Reading the interface of a minibinder and a phosphotransferase

The starting design is an 86-residue helical minibinder that rests against a largely helical surface of its target, a phosphotransferase family protein from Nocardiaceae. All structures here are modeled, so every effect on binding is a prediction rather than a measurement.

Target sequence: MPGTLRACAAGSADWLVARPERFALVHGDYRLDNLLFDTRGGGTVTAVDWQTLGLGLPARDLAYFVGTALDPADRARHEDALVEQYWRALCELGVTGYTLGQCRRDYVFAMPQGPLVAVFGAAYGTPSERGDAMFAAMVRRSCAAIRELGSLAATPG

Starting design: MSKPQQFKEYLIKAYKKAKTAEEKFKIRKKYFDFLLENAKSLDVINDPEFYDLMLTHPILWFKLREKLVLKVIDEDPELIKKLLNQ

The two are predicted to dock like this:
């Protein structure tokens, strides 16, 4: 039964606009396919394909990236460090008044973005064999994260 | 020409005539409510004026996505089965 997918979708409009006082610009589809890496040793990464740009909690991009790009075991092993690294980068860029604890809560809270994007993309996007496999992987990974982290019961920080 | 299409064209014309941000917002909201009620595909997303509204009022995009995802879950069990099985 697709109970987890329905739980992610039902009420998602209200869920996605939680804590509007902390909204910033969000990429909306932040994943490896939308990143350009400078292979000449500079280490620079550029995000592309900003068609889904909008306002929302910034940790949504992080949760989407981590929850859909990593297999569950790799995510579980690395997610705490990735969240802290993200939070430290925000602090270095001048963000104040946002604690690591709030950031971890926002990350967990935002995890249902993965299944929503994947189901929507699979159903309403341009069909392709590679795309179908990608969306299935995204659903598997992000639903595992949602179950393991308790995302559907979480609140933002 | 259908009545829904005539209403859409009327709202677009009214939007182009509107002078204030408040008038424009009311007309854009009517247009969005009309599209949401009648949406069966991604064609509403391809409207440039809809993107501008979604950027400033994200709840409207999220309501459209919620509707369309729930529709798929109910109406395309073979797709959902494929996504959940691998």
């Amino acid at each position: 039964m697709p109970g987890t997918l329905r739980a992610c979708a039902a009420g998602s409009a209200d869920w996605l606009v939680a804590r509007p006082e902390r909204f910033a610009l969000v990429h909306g589809d932040y994943r490896l396919d939308n990143l350009l890496f400078d292979t000449r040793g500079g280490g620079t990464v550029t995000a592309v394909d900003w068609q889904t740009l909008g306002l929302g909690l910034p940790a949504r991009d992080l949760a989407y990236f981590v929850g859909t790009a990593l297999d569950p075991a790799d995510r579980a092993r690395h997610e705490d460090a990735l969240v802290e690294q993200y939070w430290r980068a925000l602090c270095e860029l001048g963000v104040t008044g946002y604690t690591l604890g709030q950031c971890r809560r926002d990350y967990v809270f935002a995890m249902p973005q993965g299944p929503l994007v994947a189901v929507f993309g699979a159903a309403y996007g341009t069909p392709s064999e590679r795309g179908d496999a990608m969306f299935a992987a995204m659903v598997r990974r992000s639903c595992a994260a949602i179950r393991e982290l308790g995302s559907l019961a979480a609140t933002p920080g | 020409m259908s009545k829904p299409q005539q209403f859409k064209e009327y709202l677009i014309k009214a939007y182009k005539k509107a002078k204030t941000a408040e008038e424009k917002f009311k007309i854009r909201k009517k247009y969005f409510d009309f599209l949401l009620e009648n949406a069966k595909s991604l064609d509403v997303i391809n409207d440039p004026e809809f993107y501008d509204l979604m950027l400033t009022h994200p709840i409207l995009w999220f309501k459209l996505r919620e509707k369309l995802v729930l529709k798929v879950i109910d109406e395309d069990p073979e797709l959902i089965k494929k996504l959940l099985n691998q």

Binder helices 4 and 5 supply most of the interface. Their Trp61, Leu68, Val69, Val72 and Leu83 cover a nonpolar patch around target Val119, Phe120 and Tyr124, while binder Arg65, Glu66 and Asp74 add polar contacts. Each variant carries swaps in the binder and is built on, and compared with, the best design so far, called the reference.

1. Problem: Binder Arg65 hydrogen-bonds to target Gln113 and lies against Leu116 and Phe120. What does R65Y do? Solution: Computed binding goes down, and the reference stays. No reliable pose emerges, but a rigid ring probably cannot reproduce arginine's flexible reach to target Gln113.

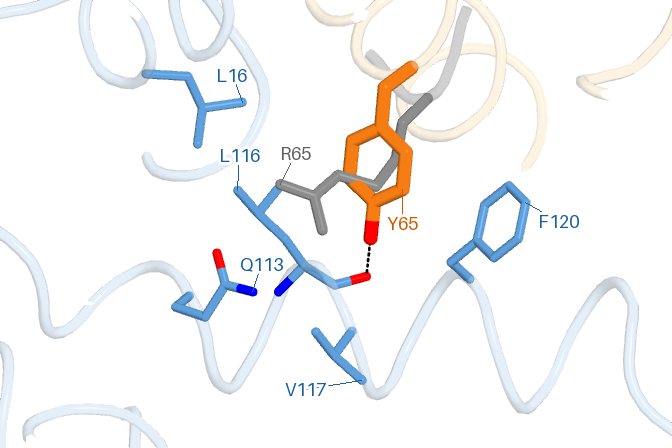
R65Y is shown with the old side chain in gray, the new one in orange, and target residues including Gln113, Leu116 and Phe120 in blue. Here and below, any dashes link polar atoms that lie close in one sampled model; the discussion ignores those that don't recur across predictions.

2. Problem: Binder Phe62 touches target Ala13, Leu16 and Val17. Binder Leu64 has no steady partner, and Glu66 hydrogen-bonds to the target backbone at Gly11, Ser12 and Ala13. How do F62E, L64N and E66R fare together? Solution: The variant ranks far worse. Its placement is uncertain, and although losing the backbone bonds is a plausible cause, no single swap can be blamed.

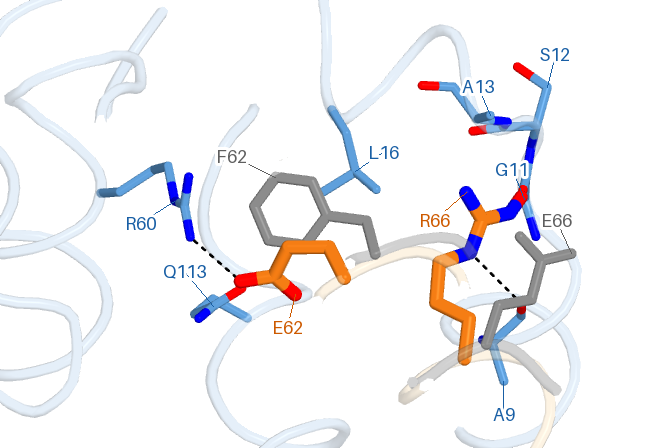
E66R and F62E appear with target Gly11, Ser12, Ala13 and Leu16.

3. Problem: Binder Tyr51 makes no steady target contact. Does Y51R matter? Solution: The swap is predicted to be harmless, ranking about the same, and is not kept. Arginine hydrogen-bonds to the backbone of target Gln51, perhaps gaining only enough to repay the cost of shedding water.

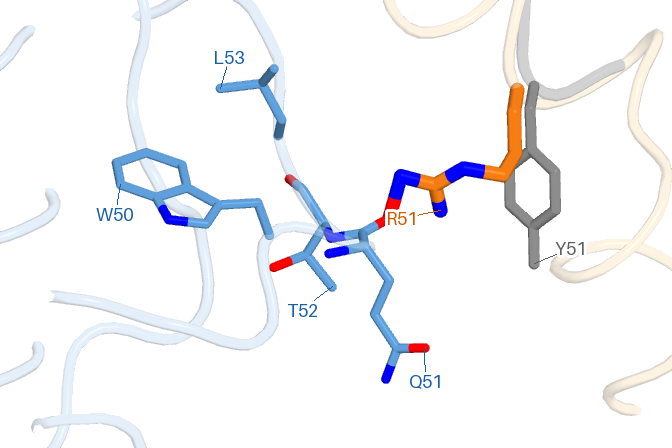
Y51R is drawn beside target Trp50, Gln51, Thr52 and Leu53.

4. Problem: Binder Val72 meets target Ala123 and Tyr124, and binder Leu83 nestles among target Val119, Ala122, Phe135, Ala136 and Val139. What follows from V72I and L83V, plus F62W beside target Leu16? Solution: This is a far poorer predicted binder, with no dependable pose. Valine may underfill the pocket, or the larger residues may crowd their neighbors.

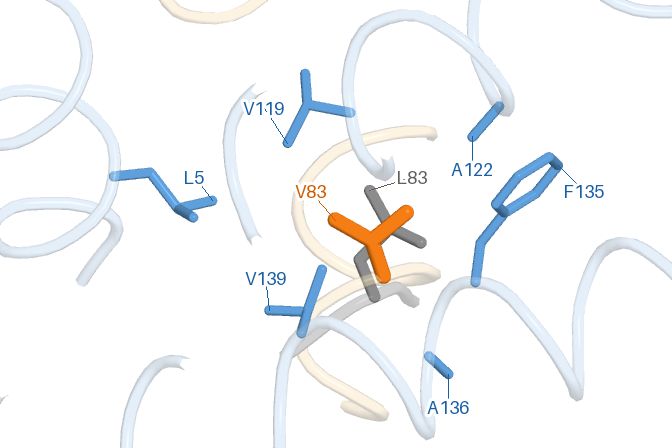
L83V is shown with target Val119, Ala122, Phe135 and Val139.

5. Problem: What if F62W comes instead with E66Q, at the backbone-binding glutamate, and L83F, in that same pocket? Solution: The variant scores far below the reference. It cannot be placed with confidence, so added bulk and weaker hydrogen bonding remain only possible explanations.

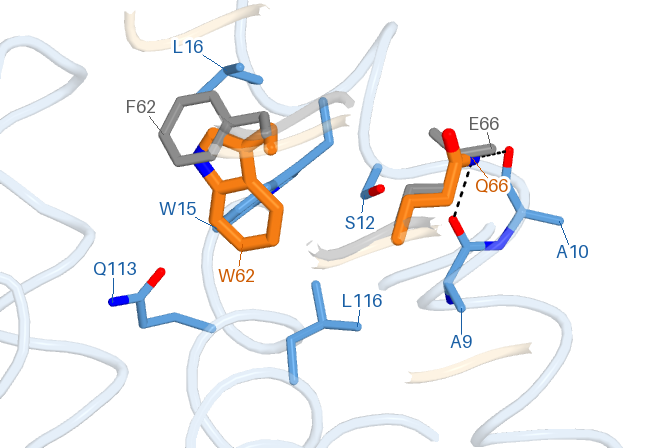
F62W and E66Q appear with target Ser12, Trp15, Leu16 and Gln113.

6. Problem: How does R65N, which shortens the side chain touching target Gln113, Leu116 and Phe120, compare? Solution: Computed binding goes down sharply, and no trustworthy pose results. Together with the tyrosine variant, this suggests that the position needs arginine's length or charge, beyond a simple ability to hydrogen-bond.

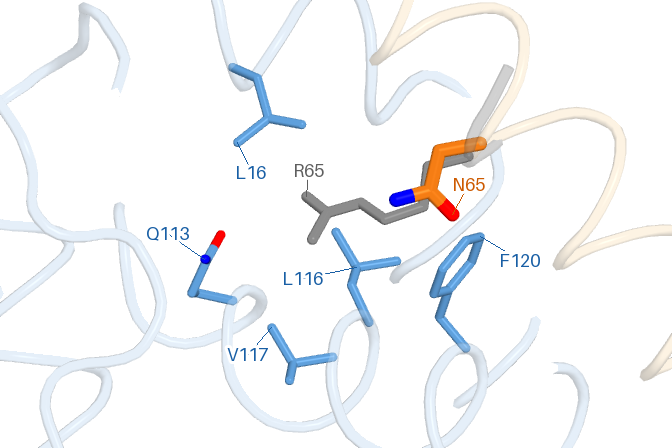
R65N is drawn with target Gln113, Leu116 and Phe120.

7. Problem: Binder Phe62 leans on target Ala13, Leu16 and Val17. What happens with F62Q alone? Solution: It ranks better and becomes the reference. Glutamine keeps contact with target Ala13 and Leu16 but lets go of Val17. A slim, neutral, polar chain may suit this spot better than a ring, though the contacts alone do not explain the gain.

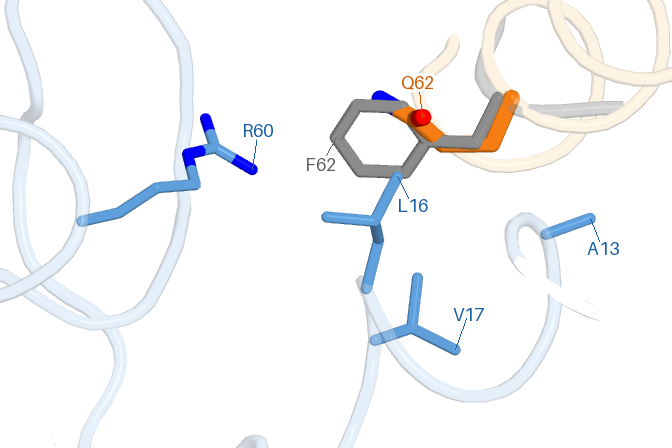
F62Q is shown with target Ala13, Leu16, Val17 and Arg60.

8. Problem: Tyr31, in binder helix 2, has no steady target partner. What does removing its hydroxyl through Y31F do? Solution: The swap is predicted to be harmful. Phenylalanine makes no steady contact either, so the interface offers no explanation.

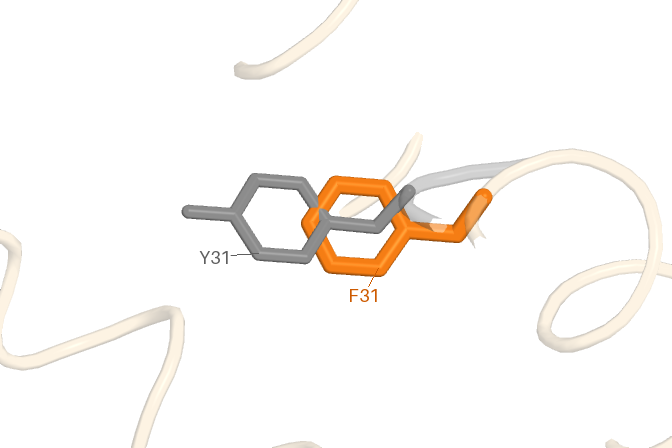
Y31F is shown with no target residue near enough to draw.

9. Problem: Pro58, in binder helix 4, also lacks a lasting target contact. How does P58E fare? Solution: It scores below the reference. Glutamate forms a salt bridge with target Arg60 and touches Leu55, but binder Ala39 and Lys40 leave target Tyr124, and binder Ile45 trades target Phe120 for Leu25. Those losses may outweigh the new contacts.

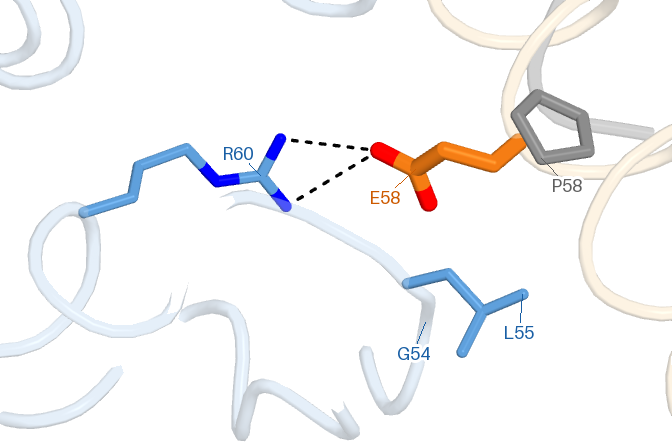
P58E appears with target Gly54, Leu55 and Arg60.

10. Problem: In the reference, binder Glu66 hydrogen-bonds to the backbone of target Gly11 and Ala13. What does E66R do by itself? Solution: Computed binding goes far down. Arginine merely rests on target Ala9, and binder Arg65 now lies near the like charge of target Arg60. Glutamate probably caps exposed backbone NH groups at the start of a target helix, which arginine's side chain cannot do.

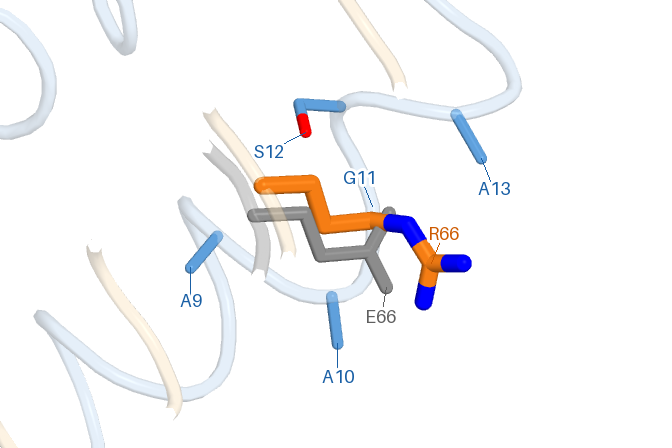
E66R is drawn with the target stretch from Ala9 to Ala13.

11. Problem: Binder Phe50 grazes target Phe120, binder Lys63 touches target Ala13, and binder Leu84 covers target Met1, Pro2 and Leu5. What comes of F50G, K63R and L84W? Solution: The variant ranks far worse. Glycine has no steady contact, arginine only brushes target Ala13, and tryptophan meets target Met1, Val139 and Cys143. Binder Arg65 also loses its bond to target Gln113. Glycine may loosen helix 4, but its effect is not isolated.

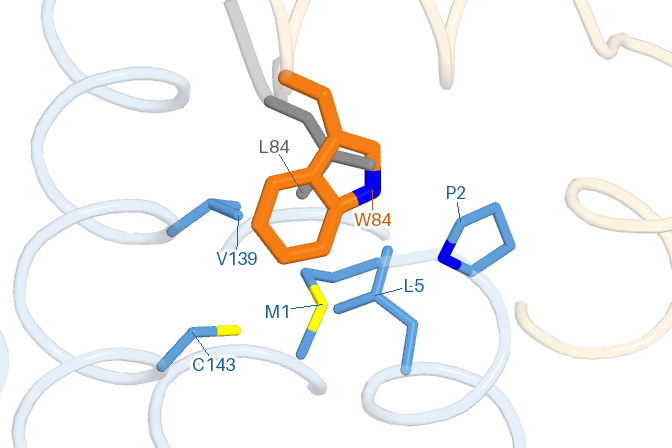
L84W is shown with target Met1, Pro2, Leu5, Val139 and Cys143.

12. Problem: Binder Phe25, like Tyr31 and Pro58, has no steady target contact. What if F25K joins Y31F and P58E? Solution: Computed binding goes up, and all three swaps enter the reference. The binder shifts, bringing its Ala21 onto target Phe120 and Tyr124 and its Lys24 onto Phe120. Binder Glu58 pairs with target Arg60, binder Phe31 skims target Leu53, and binder Lys25 has no steady partner. Since Y31F and P58E each rank worse alone, the gain probably depends on F25K or on the combination favoring the new pose.

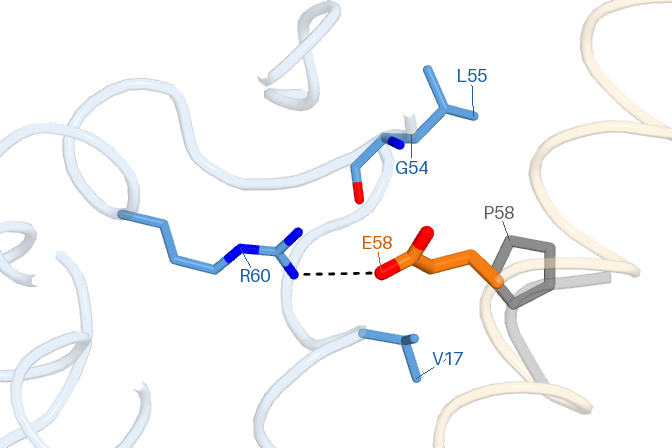
P58E appears with target Val17, Gly54, Leu55 and Arg60.

13. Problem: Binder Phe31 only just reaches target Leu53. What is the effect of F31V? Solution: The result is a far poorer predicted binder. Valine makes no steady contact, and binder Lys24, Arg28 and Leu42 lose contacts with target Phe120, Thr52 and Leu25, respectively. An aromatic ring here may brace helix 2 from within the binder.

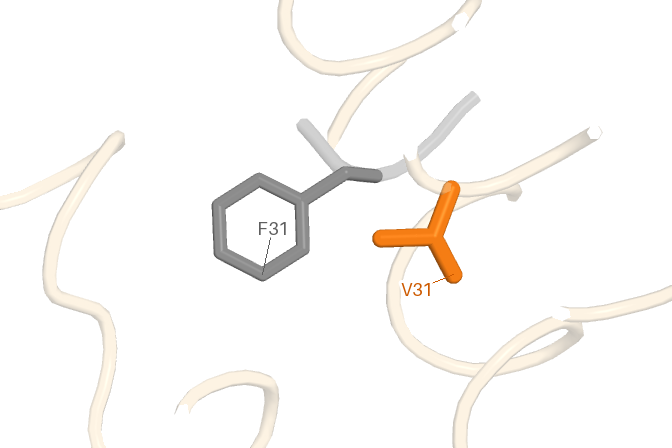
F31V is shown with the old binder laid onto the new pose and no target residue close enough to draw.

14. Problem: Binder Phe32 lies on target Trp50 and Gln51, binder Met54 contacts target Leu25, Gly54 and Leu55, and binder Glu66 holds the target backbone. How do F32M, M54S and E66P fare? Solution: They score far below the reference. The pose moves, binder positions 32 and 54 disengage, and proline touches target Ala9, Ala13 and Leu116 without hydrogen bonding. Lost packing, lost bonds and a strained helix could all contribute.

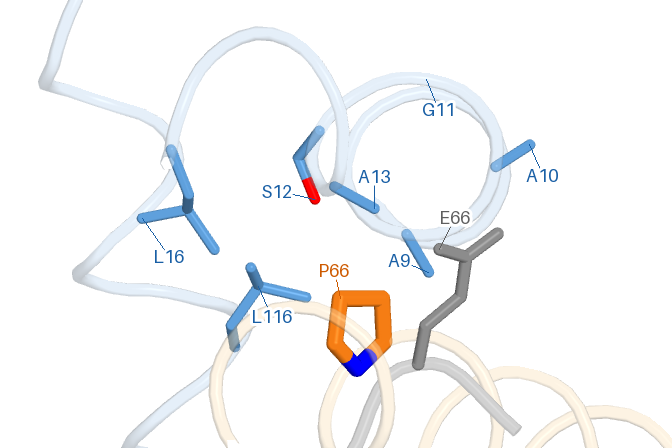
E66P is drawn with target Ala9, Gly11, Ser12, Ala13 and Leu116.

15. Problem: Binder Ala21 sits against target Phe120 and Tyr124. What does A21E do? Solution: It is predicted to be very harmful. Glutamate retains only target Tyr124, and binder Lys24 also leaves target Phe120. A larger, charged group likely fits poorly against these rings.

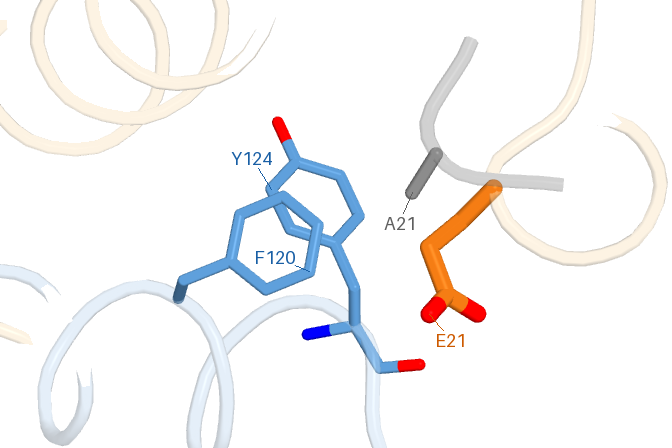
A21E appears with target Phe120 and Tyr124.

16. Problem: Binder Lys24 lies against target Phe120. How does K24A compare? Solution: It ranks better and is kept. Alanine has no steady contact and binder Arg28 releases target Thr52, but binder Trp61 and Val72 gain contacts with target Phe120 and Val119, respectively. Trimming the lysine may let helix 4 settle onto the nonpolar patch.

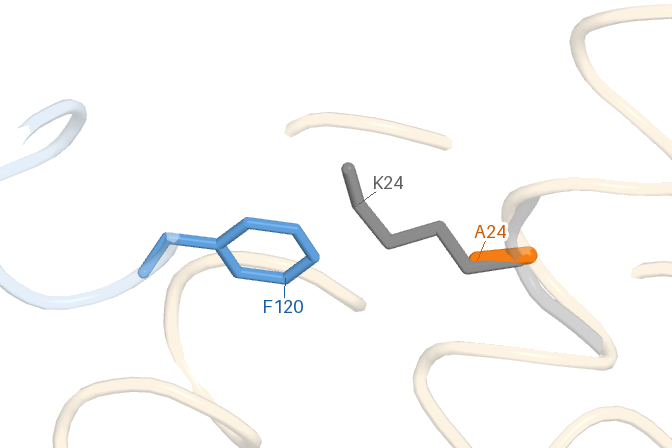
K24A is shown with target Phe120.

The best design carries K24A, F25K, Y31F, P58E and F62Q. It ranks far better than the start, and its interface is modeled with confidence.

Final design: MSKPQQFKEYLIKAYKKAKTAEEAKKIRKKFFDFLLENAKSLDVINDPEFYDLMLTHEILWQKLREKLVLKVIDEDPELIKKLLNQ

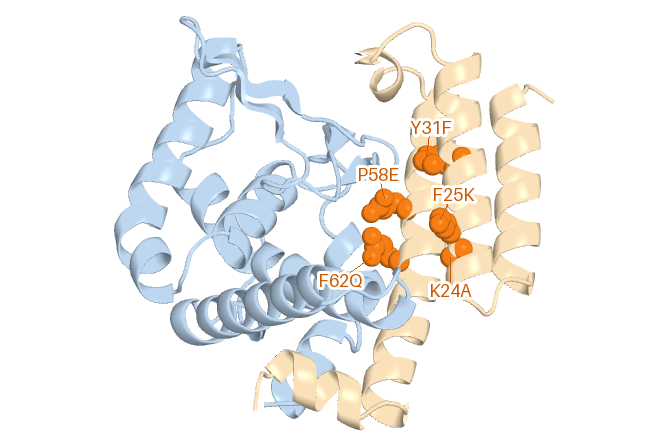
The whole final complex shows the target in pale blue and the binder in pale orange, with side chains that differ from the start as orange spheres.

The predictions favor binder Glu66 against the target backbone from Gly11 to Ala13, binder Arg65 reaching target Gln113, and glutamine at binder position 62. Around target Phe120 and Tyr124, they favor nonpolar cover from binder Trp61, Leu68, Val69 and Val72, with small residues at 21 and 24. Binder Phe32, Met54, Leu83 and Leu84 extend the hydrophobic packing, though none is tested alone. Binder Glu58 opposite target Arg60 is favored only in company with Lys25 and Phe31. The changes to avoid in the binder are reversing the charge at 66, replacing Arg65 with tyrosine or asparagine, putting glutamate at 21, and shrinking the ring at 31 to valine.